Nanobody variants against a bacterial ABM domain-containing protein

The target was a bacterial ABM domain-containing protein: MIVRIVCMSFDEAHIDTFLRLFDSYKEQIRSFDGCLHLELLQQESTPSVFFTYSHWRDEAALENYRQSELFRKVWGETKKYFNRQPQAWSLKRHHCLP

The starting nanobody, numbered sequentially along its chain, was: QVQLVESGGGLVQPGGSLRLSCAASGSIFKIQEMGWYRQAPGEQRESVASMASRGTPLYADSVKGRFTISRDNAKNTVALQMNSLKPEDTAVYYCHADAELRGGVGVYWGQGTQVTVSS

This is the structural model for those sequences.
Amino acid sequence: MIVRIVCMSFDEAHIDTFLRLFDSYKEQIRSFDGCLHLELLQQESTPSVFFTYSHWRDEAALENYRQSELFRKVWGETKKYFNRQPQAWSLKRHHCLP
Amino acid sequence: QVQLVESGGGLVQPGGSLRLSCAASGSIFKIQEMGWYRQAPGEQRESVASMASRGTPLYADSVKGRFTISRDNAKNTVALQMNSLKPEDTAVYYCHADAELRGGVGVYWGQGTQVTVSS
């Protein structure tokens, strides 16, 4: 299982646009083969910064998503609004405590 | 980082053809996707065509059958063959690339090349 975190930064004027875009695609992303979990998180101290937090079955499942028409449409629309380079990490989960 | 340089824009009559080229240079680990966006005055930038490292090209519905994207991974170049051009294709065309960097992703845009379809 892969934990994927993506950090995206926007101008404040684009926050609502991004939220509406994510809202329109979130269920398609969550239902993509190999997606096990999906959250959208907003930074408290800097509300124009967002994170997606997702779980993928394996690296092949994540790569299939990233190569998919779905990802290319969602990312293609989202990246137009970035005010700085995004960051992304693929992480191995060592512990998960209740 | 990554720089994108477009070429091939210009003025052409309706029904004509143009070929756009874009070369990526810089500190590149892997280019995940290359493609083209366009923006007409007063409009939002829109996706025209793209190629990921795997999979089939994607095209906007308005250009399917008329435009063909091709990619040379060894040279980190992408080209857009535009046939049967219409006045509504008039826009600034931007090369774009998604690159994988050590520990992250990068999203890069060219400066744009003007395409004008007019009699």
């Amino acid at each position: 299982m892969i934990v994927r975190i993506v950090c995206m930064s926007f101008d404040e004027a684009h926050i609502d646009t991004f939220l509406r875009l994510f809202d329109s695609y979130k269920e398609q992303i969550r239902s993509f083969d190999g997606c096990l979990h999906l959250e959208l998180l907003q930074q408290e101290s800097t509300p124009s910064v967002f994170f997606t937090y997702s779980h993928w079955r394996d690296e092949a499942a994540l790569e299939n998503y990233r190569q998919s028409e779905l990802f290319r449409k969602v990312w293609g629309e989202t990246k137009k609004y970035f005010n700085r380079q995004p960051q992304a990490w693929s992480l191995k989960r060592h512990h998960c405590l209740p | 980082q990554v720089q994108l340089v477009e070429s091939g824009g210009g003025l052409v009559q309706p029904g004509g053809s143009l070929r756009l080229s874009c070369a990526a240079s810089g500190s590149i680990f892997k280019i995940q996707e290359m493609g083209w966006y366009r923006q007409a005055p007063g409009e939002q930038r829109e996706s025209v065509a793209s190629m990921a490292s795997r999979g089939t090209p994607l095209y906007a519905d308005s250009v399917k059958g008329r435009f063909t994207i091709s990619r040379d991974n060894a040279k980190n170049t992408v080209a857009l063959q535009m046939n049967s051009l219409k006045p509504e294709d008039t826009a600034v065309y931007y090369c774009h690339a998604d690159a994988e960097l050590r520990g992250g992703v990068g999203v890069y845009w060219g400066q744009g090349t003007q395409v004008t379809v007019s009699s």

All structures were predicted, and the binding outcomes were computed from their interfaces rather than measured.

The first variant was Y108F, at a CDR3 tyrosine that rested against target Gln85. Predicted affinity was essentially unchanged, and the starting design remained the reference. The phenylalanine only grazed Gln85, suggesting that neither the hydroxyl nor close packing mattered much here.

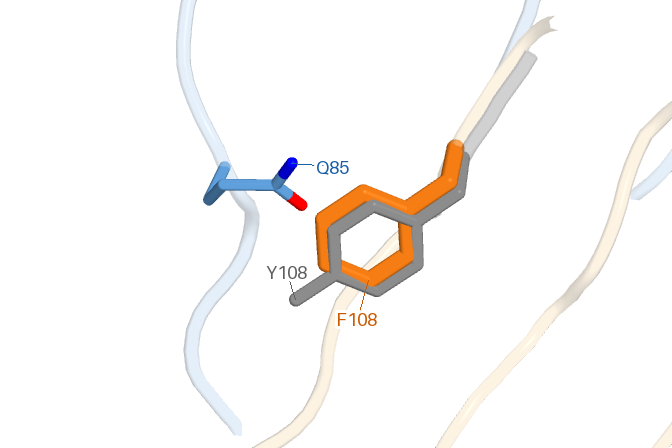
Y108F beside target Gln85, with the old side chain gray, the new one orange and target residues blue. Dashes in these pictures mark polar contacts in a single prediction; some don't hold up in repeat predictions, and the text doesn't count them.

L58V+G103F changed a CDR2 leucine lying against target Glu69 and Arg72 and a CDR3 glycine with no lasting contact. The variant came out behind in the prediction. Binder Val58 kept both neighbors and Phe103 found no stable partner, so the contacts did not explain the loss.

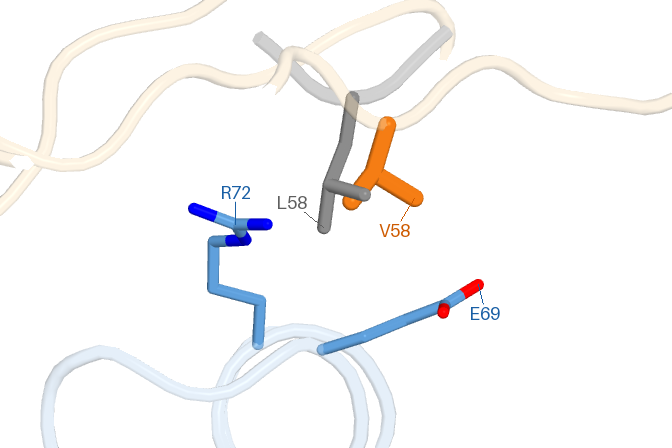
L58V with target Glu69 and Arg72.

K30R+S53Y+R102P replaced a CDR1 lysine salt-bridged to target Glu63, a CDR2 serine hydrogen-bonded to target Gln67 and a CDR3 arginine without a regular partner. Predicted affinity increased, and this became the reference. Binder Arg30 kept the bridge but sat near the like-charged target Arg66, Tyr53 only brushed Gln67, and Pro102 stayed free. Binder Glu33 also lost its bridge to target Lys79. Nothing in these contacts accounted for the gain.

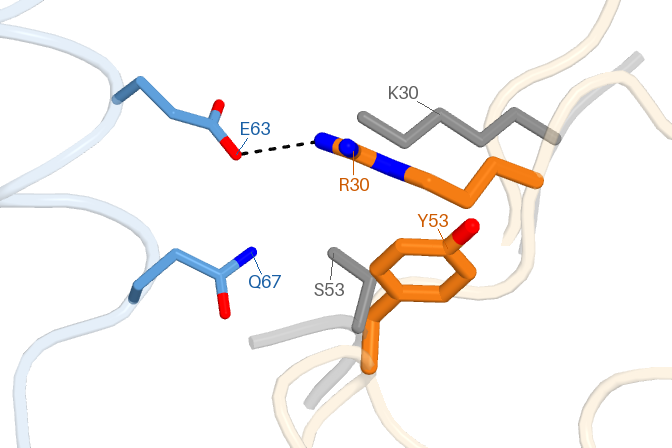
K30R and S53Y with target Glu63 and Gln67.

Q32D+E33Y+E100Y altered CDR1 Gln32, hydrogen-bonded to target Gln67, along with CDR1 Glu33 and CDR3 Glu100, salt-bridged to target Arg72 and Arg66 respectively. Predicted affinity decreased sharply. Binder Asp32 and Tyr100 both engaged Arg66, but Tyr33 lay against Arg72 without pairing its charge, and binder Ser50 lost a hydrogen bond to that arginine. A poorer hold on Arg72 was a plausible cause.

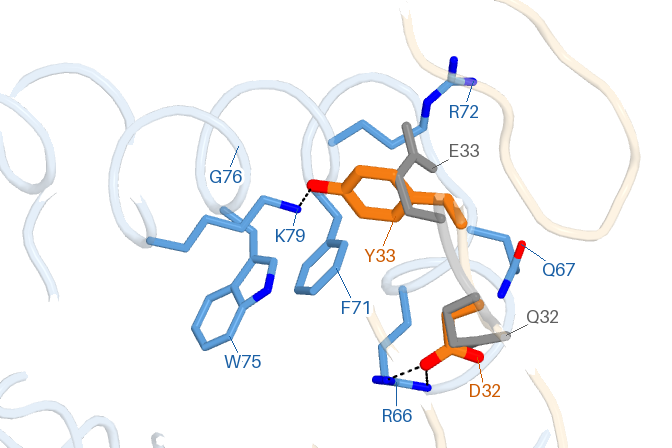
E33Y and Q32D with target residues including Arg66, Gln67, Arg72 and Lys79.

In Q32S+R54Y+Y108Q, the old glutamine and CDR2 arginine had both contacted target Gln67, while the tyrosine skimmed target Gln85. The prediction put this variant far behind. Binder Tyr54 still lay against Gln67 and Gln108 still skimmed Gln85, but Ser32 lost contact and binder Ala52 no longer pressed on target Arg72. Such losses may have outweighed gains at target Trp75 and Lys79.

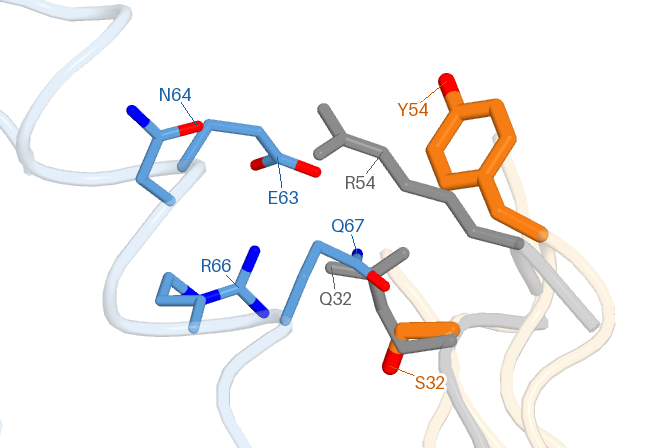
R54Y and Q32S with target Glu63, Asn64, Arg66 and Gln67.

E33D shortened the CDR1 acid that lay against target Arg72 and formed a salt bridge with it. It came out ahead in the prediction and was carried forward. Aspartate preserved both interactions, while binder Leu58 gained contact with target Lys73 and binder His96 with target Lys79. The same charge on a shorter side chain probably let the surfaces settle closer.

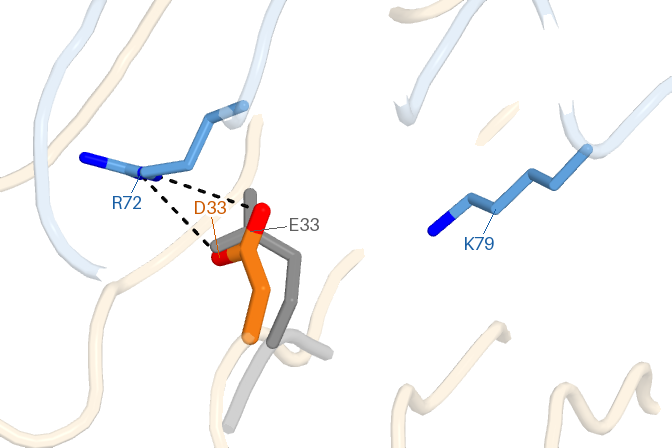
E33D with target Arg72 and Lys79.

A52G removed a CDR2 methyl group that touched target Arg72. Predicted affinity held level, and the reference kept alanine. Glycine made only faint contact with the arginine, so the methyl appeared to contribute little.

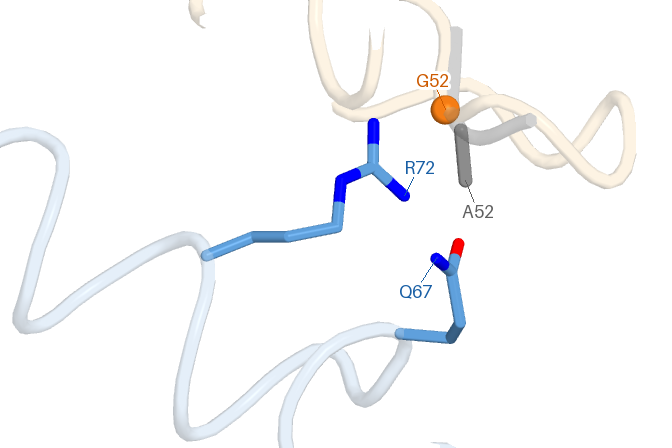
A52G with target Gln67 and Arg72.

R54S+Y108S replaced an arginine that hydrogen-bonded to target Asn64 and lay along Gln67, plus the tyrosine skimming target Gln85. Predicted affinity decreased. Binder Ser54 hardly reached Gln67 and lost the Asn64 bond, while Ser108 had no lasting contact. The shorter reach at position 54 was the likelier cause, though it was not tested alone.

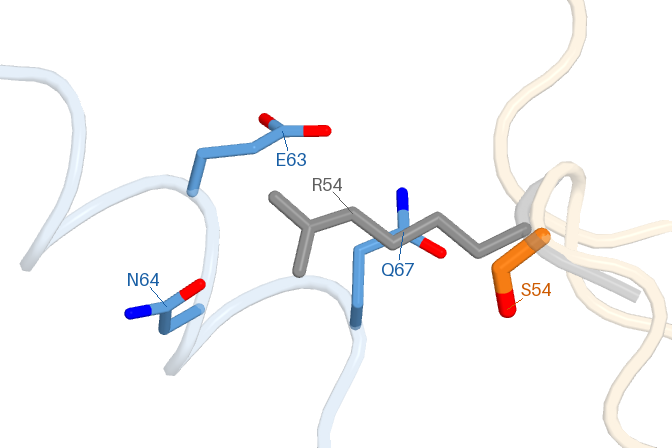
R54S with target Glu63, Asn64 and Gln67.

D98E lengthened a CDR3 aspartate that sat against target Lys79 in a salt bridge. A large decrease in predicted affinity followed. The binder could not be placed reliably, leaving no new contacts to interpret. Since the charge was unchanged, the site probably depended on aspartate's shorter length.

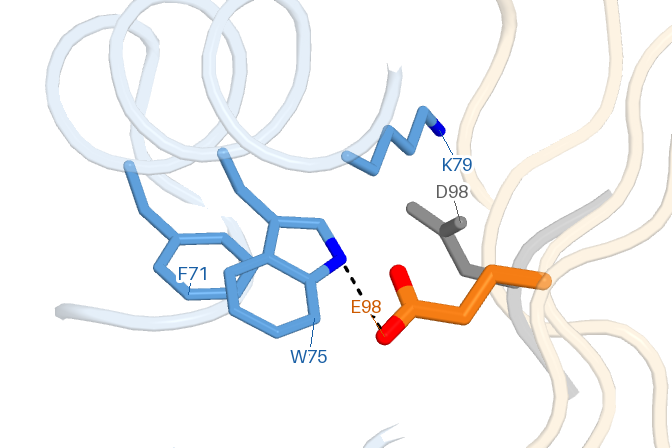
D98E with target Phe71, Trp75 and Lys79.

E100L+Y108F changed a glutamate that bridged to target Arg66 but lay near the acidic Glu63, together with the tyrosine beside target Gln85. The variant roughly tied in the prediction and was not kept. Binder Leu100 had no stable partner, and Phe108 grazed Gln85. Losing an attraction and a repulsion together may have balanced out.

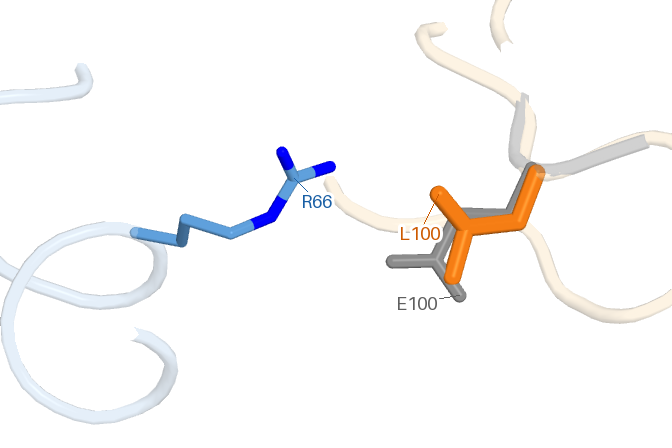
E100L with target Arg66.

A52P+V105S+Y108H replaced the alanine against target Arg72, a CDR3 valine covering target Pro86, Gln87 and Ala88, and the tyrosine near target Gln85. It came out far behind in the prediction. Binder Pro52 and His108 kept the old contacts, but Ser105 only brushed Pro86. Binder Asp33 switched its bridge from Arg72 to target Lys79, and binder Ser50 lost its hydrogen bonds to Arg72. Either disturbed patch could have been responsible.

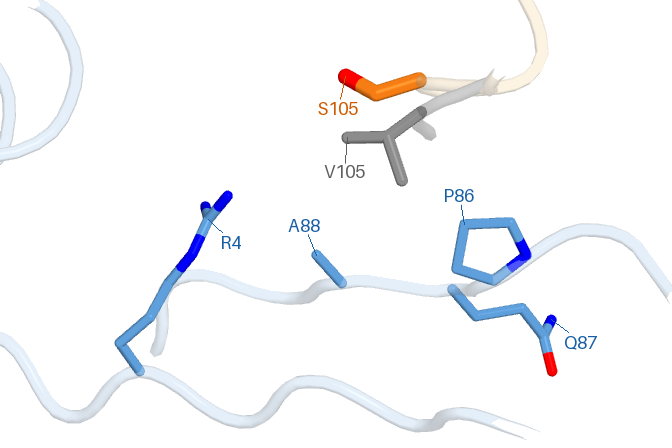
V105S with target Arg4, Pro86, Gln87 and Ala88.

R30K+Y53S restored the starting residues where arginine bridged to target Glu63 and tyrosine lightly touched target Gln67. Predicted affinity decreased steeply. Binder Ser53 regained its hydrogen bond to Gln67, but Lys30 scarcely reached Glu63 and binder Asp33 lost its packing against target Arg72. The recovered bond apparently could not offset a looser fit nearby.

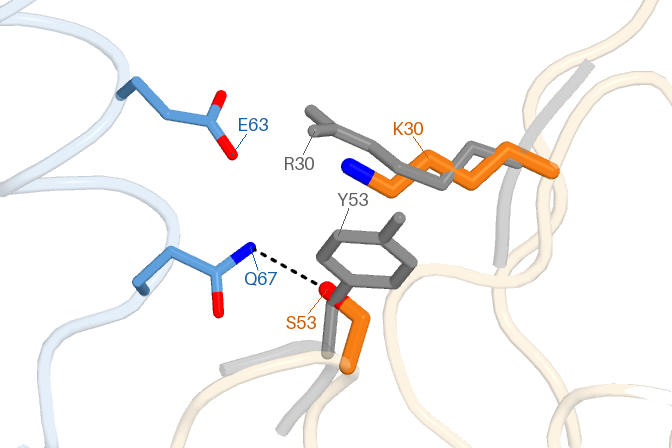
R30K and Y53S with target Glu63 and Gln67.

R30K+V105F changed the same Glu63-bridging arginine and the valine over target Pro86, Gln87 and Ala88. Predicted affinity increased, making this the reference. Binder Lys30 held the bridge this time, while Phe105 lay against target Trp75, Pro86 and Ala88, and binder Asp98 gained a hydrogen bond to Trp75. The larger ring plausibly filled this nonpolar patch better, although neither mutation was isolated.

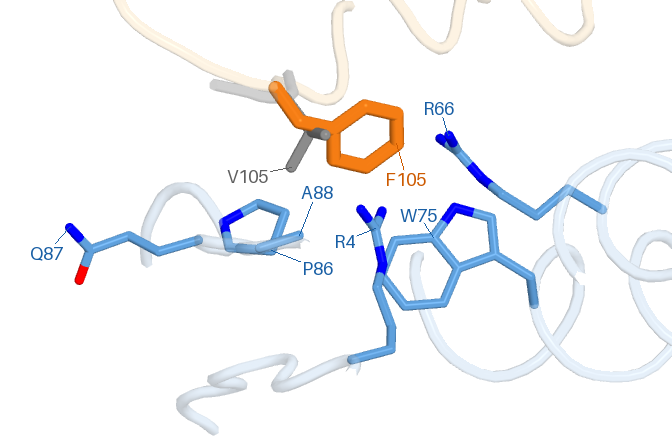
V105F with target residues including Trp75, Pro86, Gln87 and Ala88.

L58I+Y108M altered the leucine spanning target Glu69, Arg72 and Lys73 and the tyrosine bordering target Gln85. The prediction placed it far behind. Binder Ile58 lost Lys73, and Met108 made no lasting contact. Again binder Asp33 turned to target Lys79 and binder Ser50 released Arg72, suggesting that side-chain shape at position 58 influenced the network around that arginine.

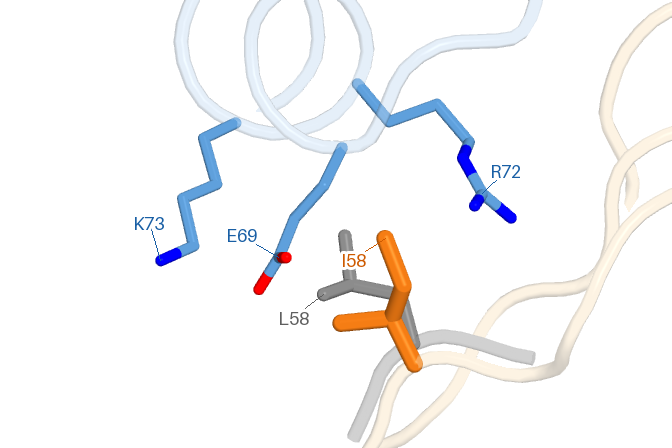
L58I with target Glu69, Arg72 and Lys73.

M51Q+Y53D+L58M changed CDR2 at a methionine grazing target Arg72, a tyrosine with a backbone hydrogen bond to target Gln67, and the leucine across target Glu69, Arg72 and Lys73. Predicted affinity decreased. Binder Gln51 and Met58 kept the old contacts, but Asp53 only brushed Gln67. Hydrogen bonds from binder Gln32 and Arg54 to target Gln67 and Asn64 also disappeared, pointing tentatively to position 53.

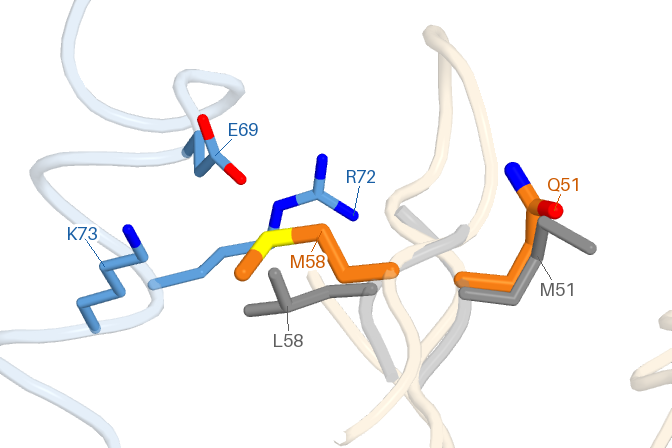
L58M and M51Q with target Glu69, Arg72 and Lys73.

K30R+A52W+T56E replaced the lysine bridged to target Glu63, the alanine against target Arg72 and a CDR2 threonine with a backbone hydrogen bond to that arginine. The decrease in predicted affinity was large. Binder Glu56 kept the backbone bond and Trp52 contacted target Gln67 and Arg72, but in CDR1, Arg30 lost the bridge and Gln32 and Asp33 lost contacts. The bulky tryptophan may have displaced that loop.

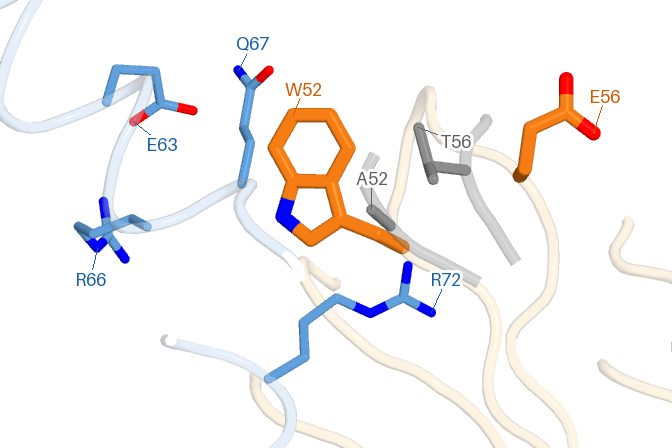
A52W and T56E with target Glu63, Arg66, Gln67 and Arg72.

L58V, on its own, shortened the leucine touching target Glu69, Arg72 and Lys73. It came out far behind in the prediction. Like isoleucine, valine missed Lys73, while binder Asp33 switched to target Lys79 and binder Ser50 lost its bonds to Arg72. Both substitutes branch close to the backbone, a shape that seemed ill-suited to this stretch of target helix.

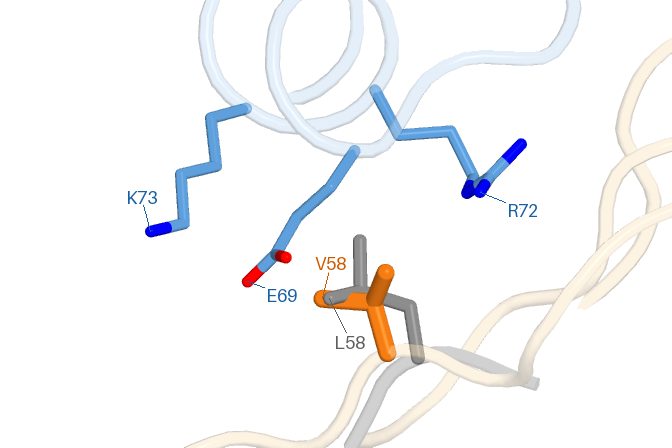
L58V with target Glu69, Arg72 and Lys73.

L58Y+V107Q changed that leucine and a CDR3 valine that nestled among target Trp75, Lys79 and Pro86, with a backbone hydrogen bond to Gln85. Predicted affinity decreased greatly. No dependable binding arrangement emerged, so crowding by the tyrosine and a polar glutamine in a nonpolar site remained only possible explanations.

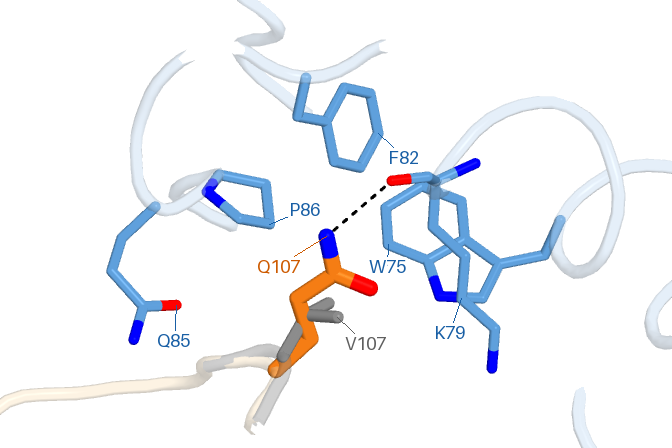
V107Q with target Trp75, Lys79, Phe82, Gln85 and Pro86.

The best design overall carried E33D+S53Y+R102P+V105F, with position 30 back at lysine, and came out far ahead of the start in the prediction. Its sequence was: QVQLVESGGGLVQPGGSLRLSCAASGSIFKIQDMGWYRQAPGEQRESVASMAYRGTPLYADSVKGRFTISRDNAKNTVALQMNSLKPEDTAVYYCHADAELPGGFGVYWGQGTQVTVSS

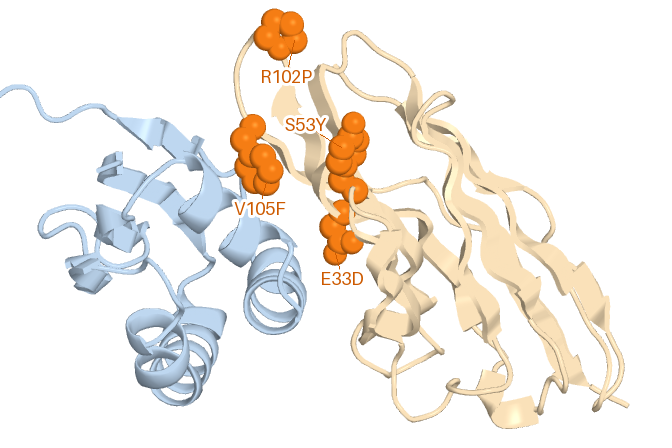
The final complex, with the target pale blue, the binder pale orange and side chains that differ from the start as orange spheres.

The predictions favored a binder that held target Arg72 with a short acid at position 33, hydrogen bonds from Ser50 and packing from Leu58, with a small residue at 52. Around target Trp75, Lys79 and Pro86, they favored aspartate at 98 and nonpolar side chains at 105 and 107, phenylalanine and valine in the best design. That design also met target Glu63, Asn64 and Gln67 through binder Lys30, Gln32, Tyr53 and Arg54. Binder Tyr37, Arg45, His96 and Trp109 added contacts around target Lys79 and Lys80 but, like Ser50, were never varied.

Glycine at 52, leucine at 100 and phenylalanine at 108 made little predicted difference. The clearest things to avoid were glutamate at 98 and valine at 58. Combined mutations also argued, less firmly, against isoleucine at 58, losing the acid at 33, tryptophan or proline at 52, small polar residues at 53 or 54, and polar ones at 105 or 107.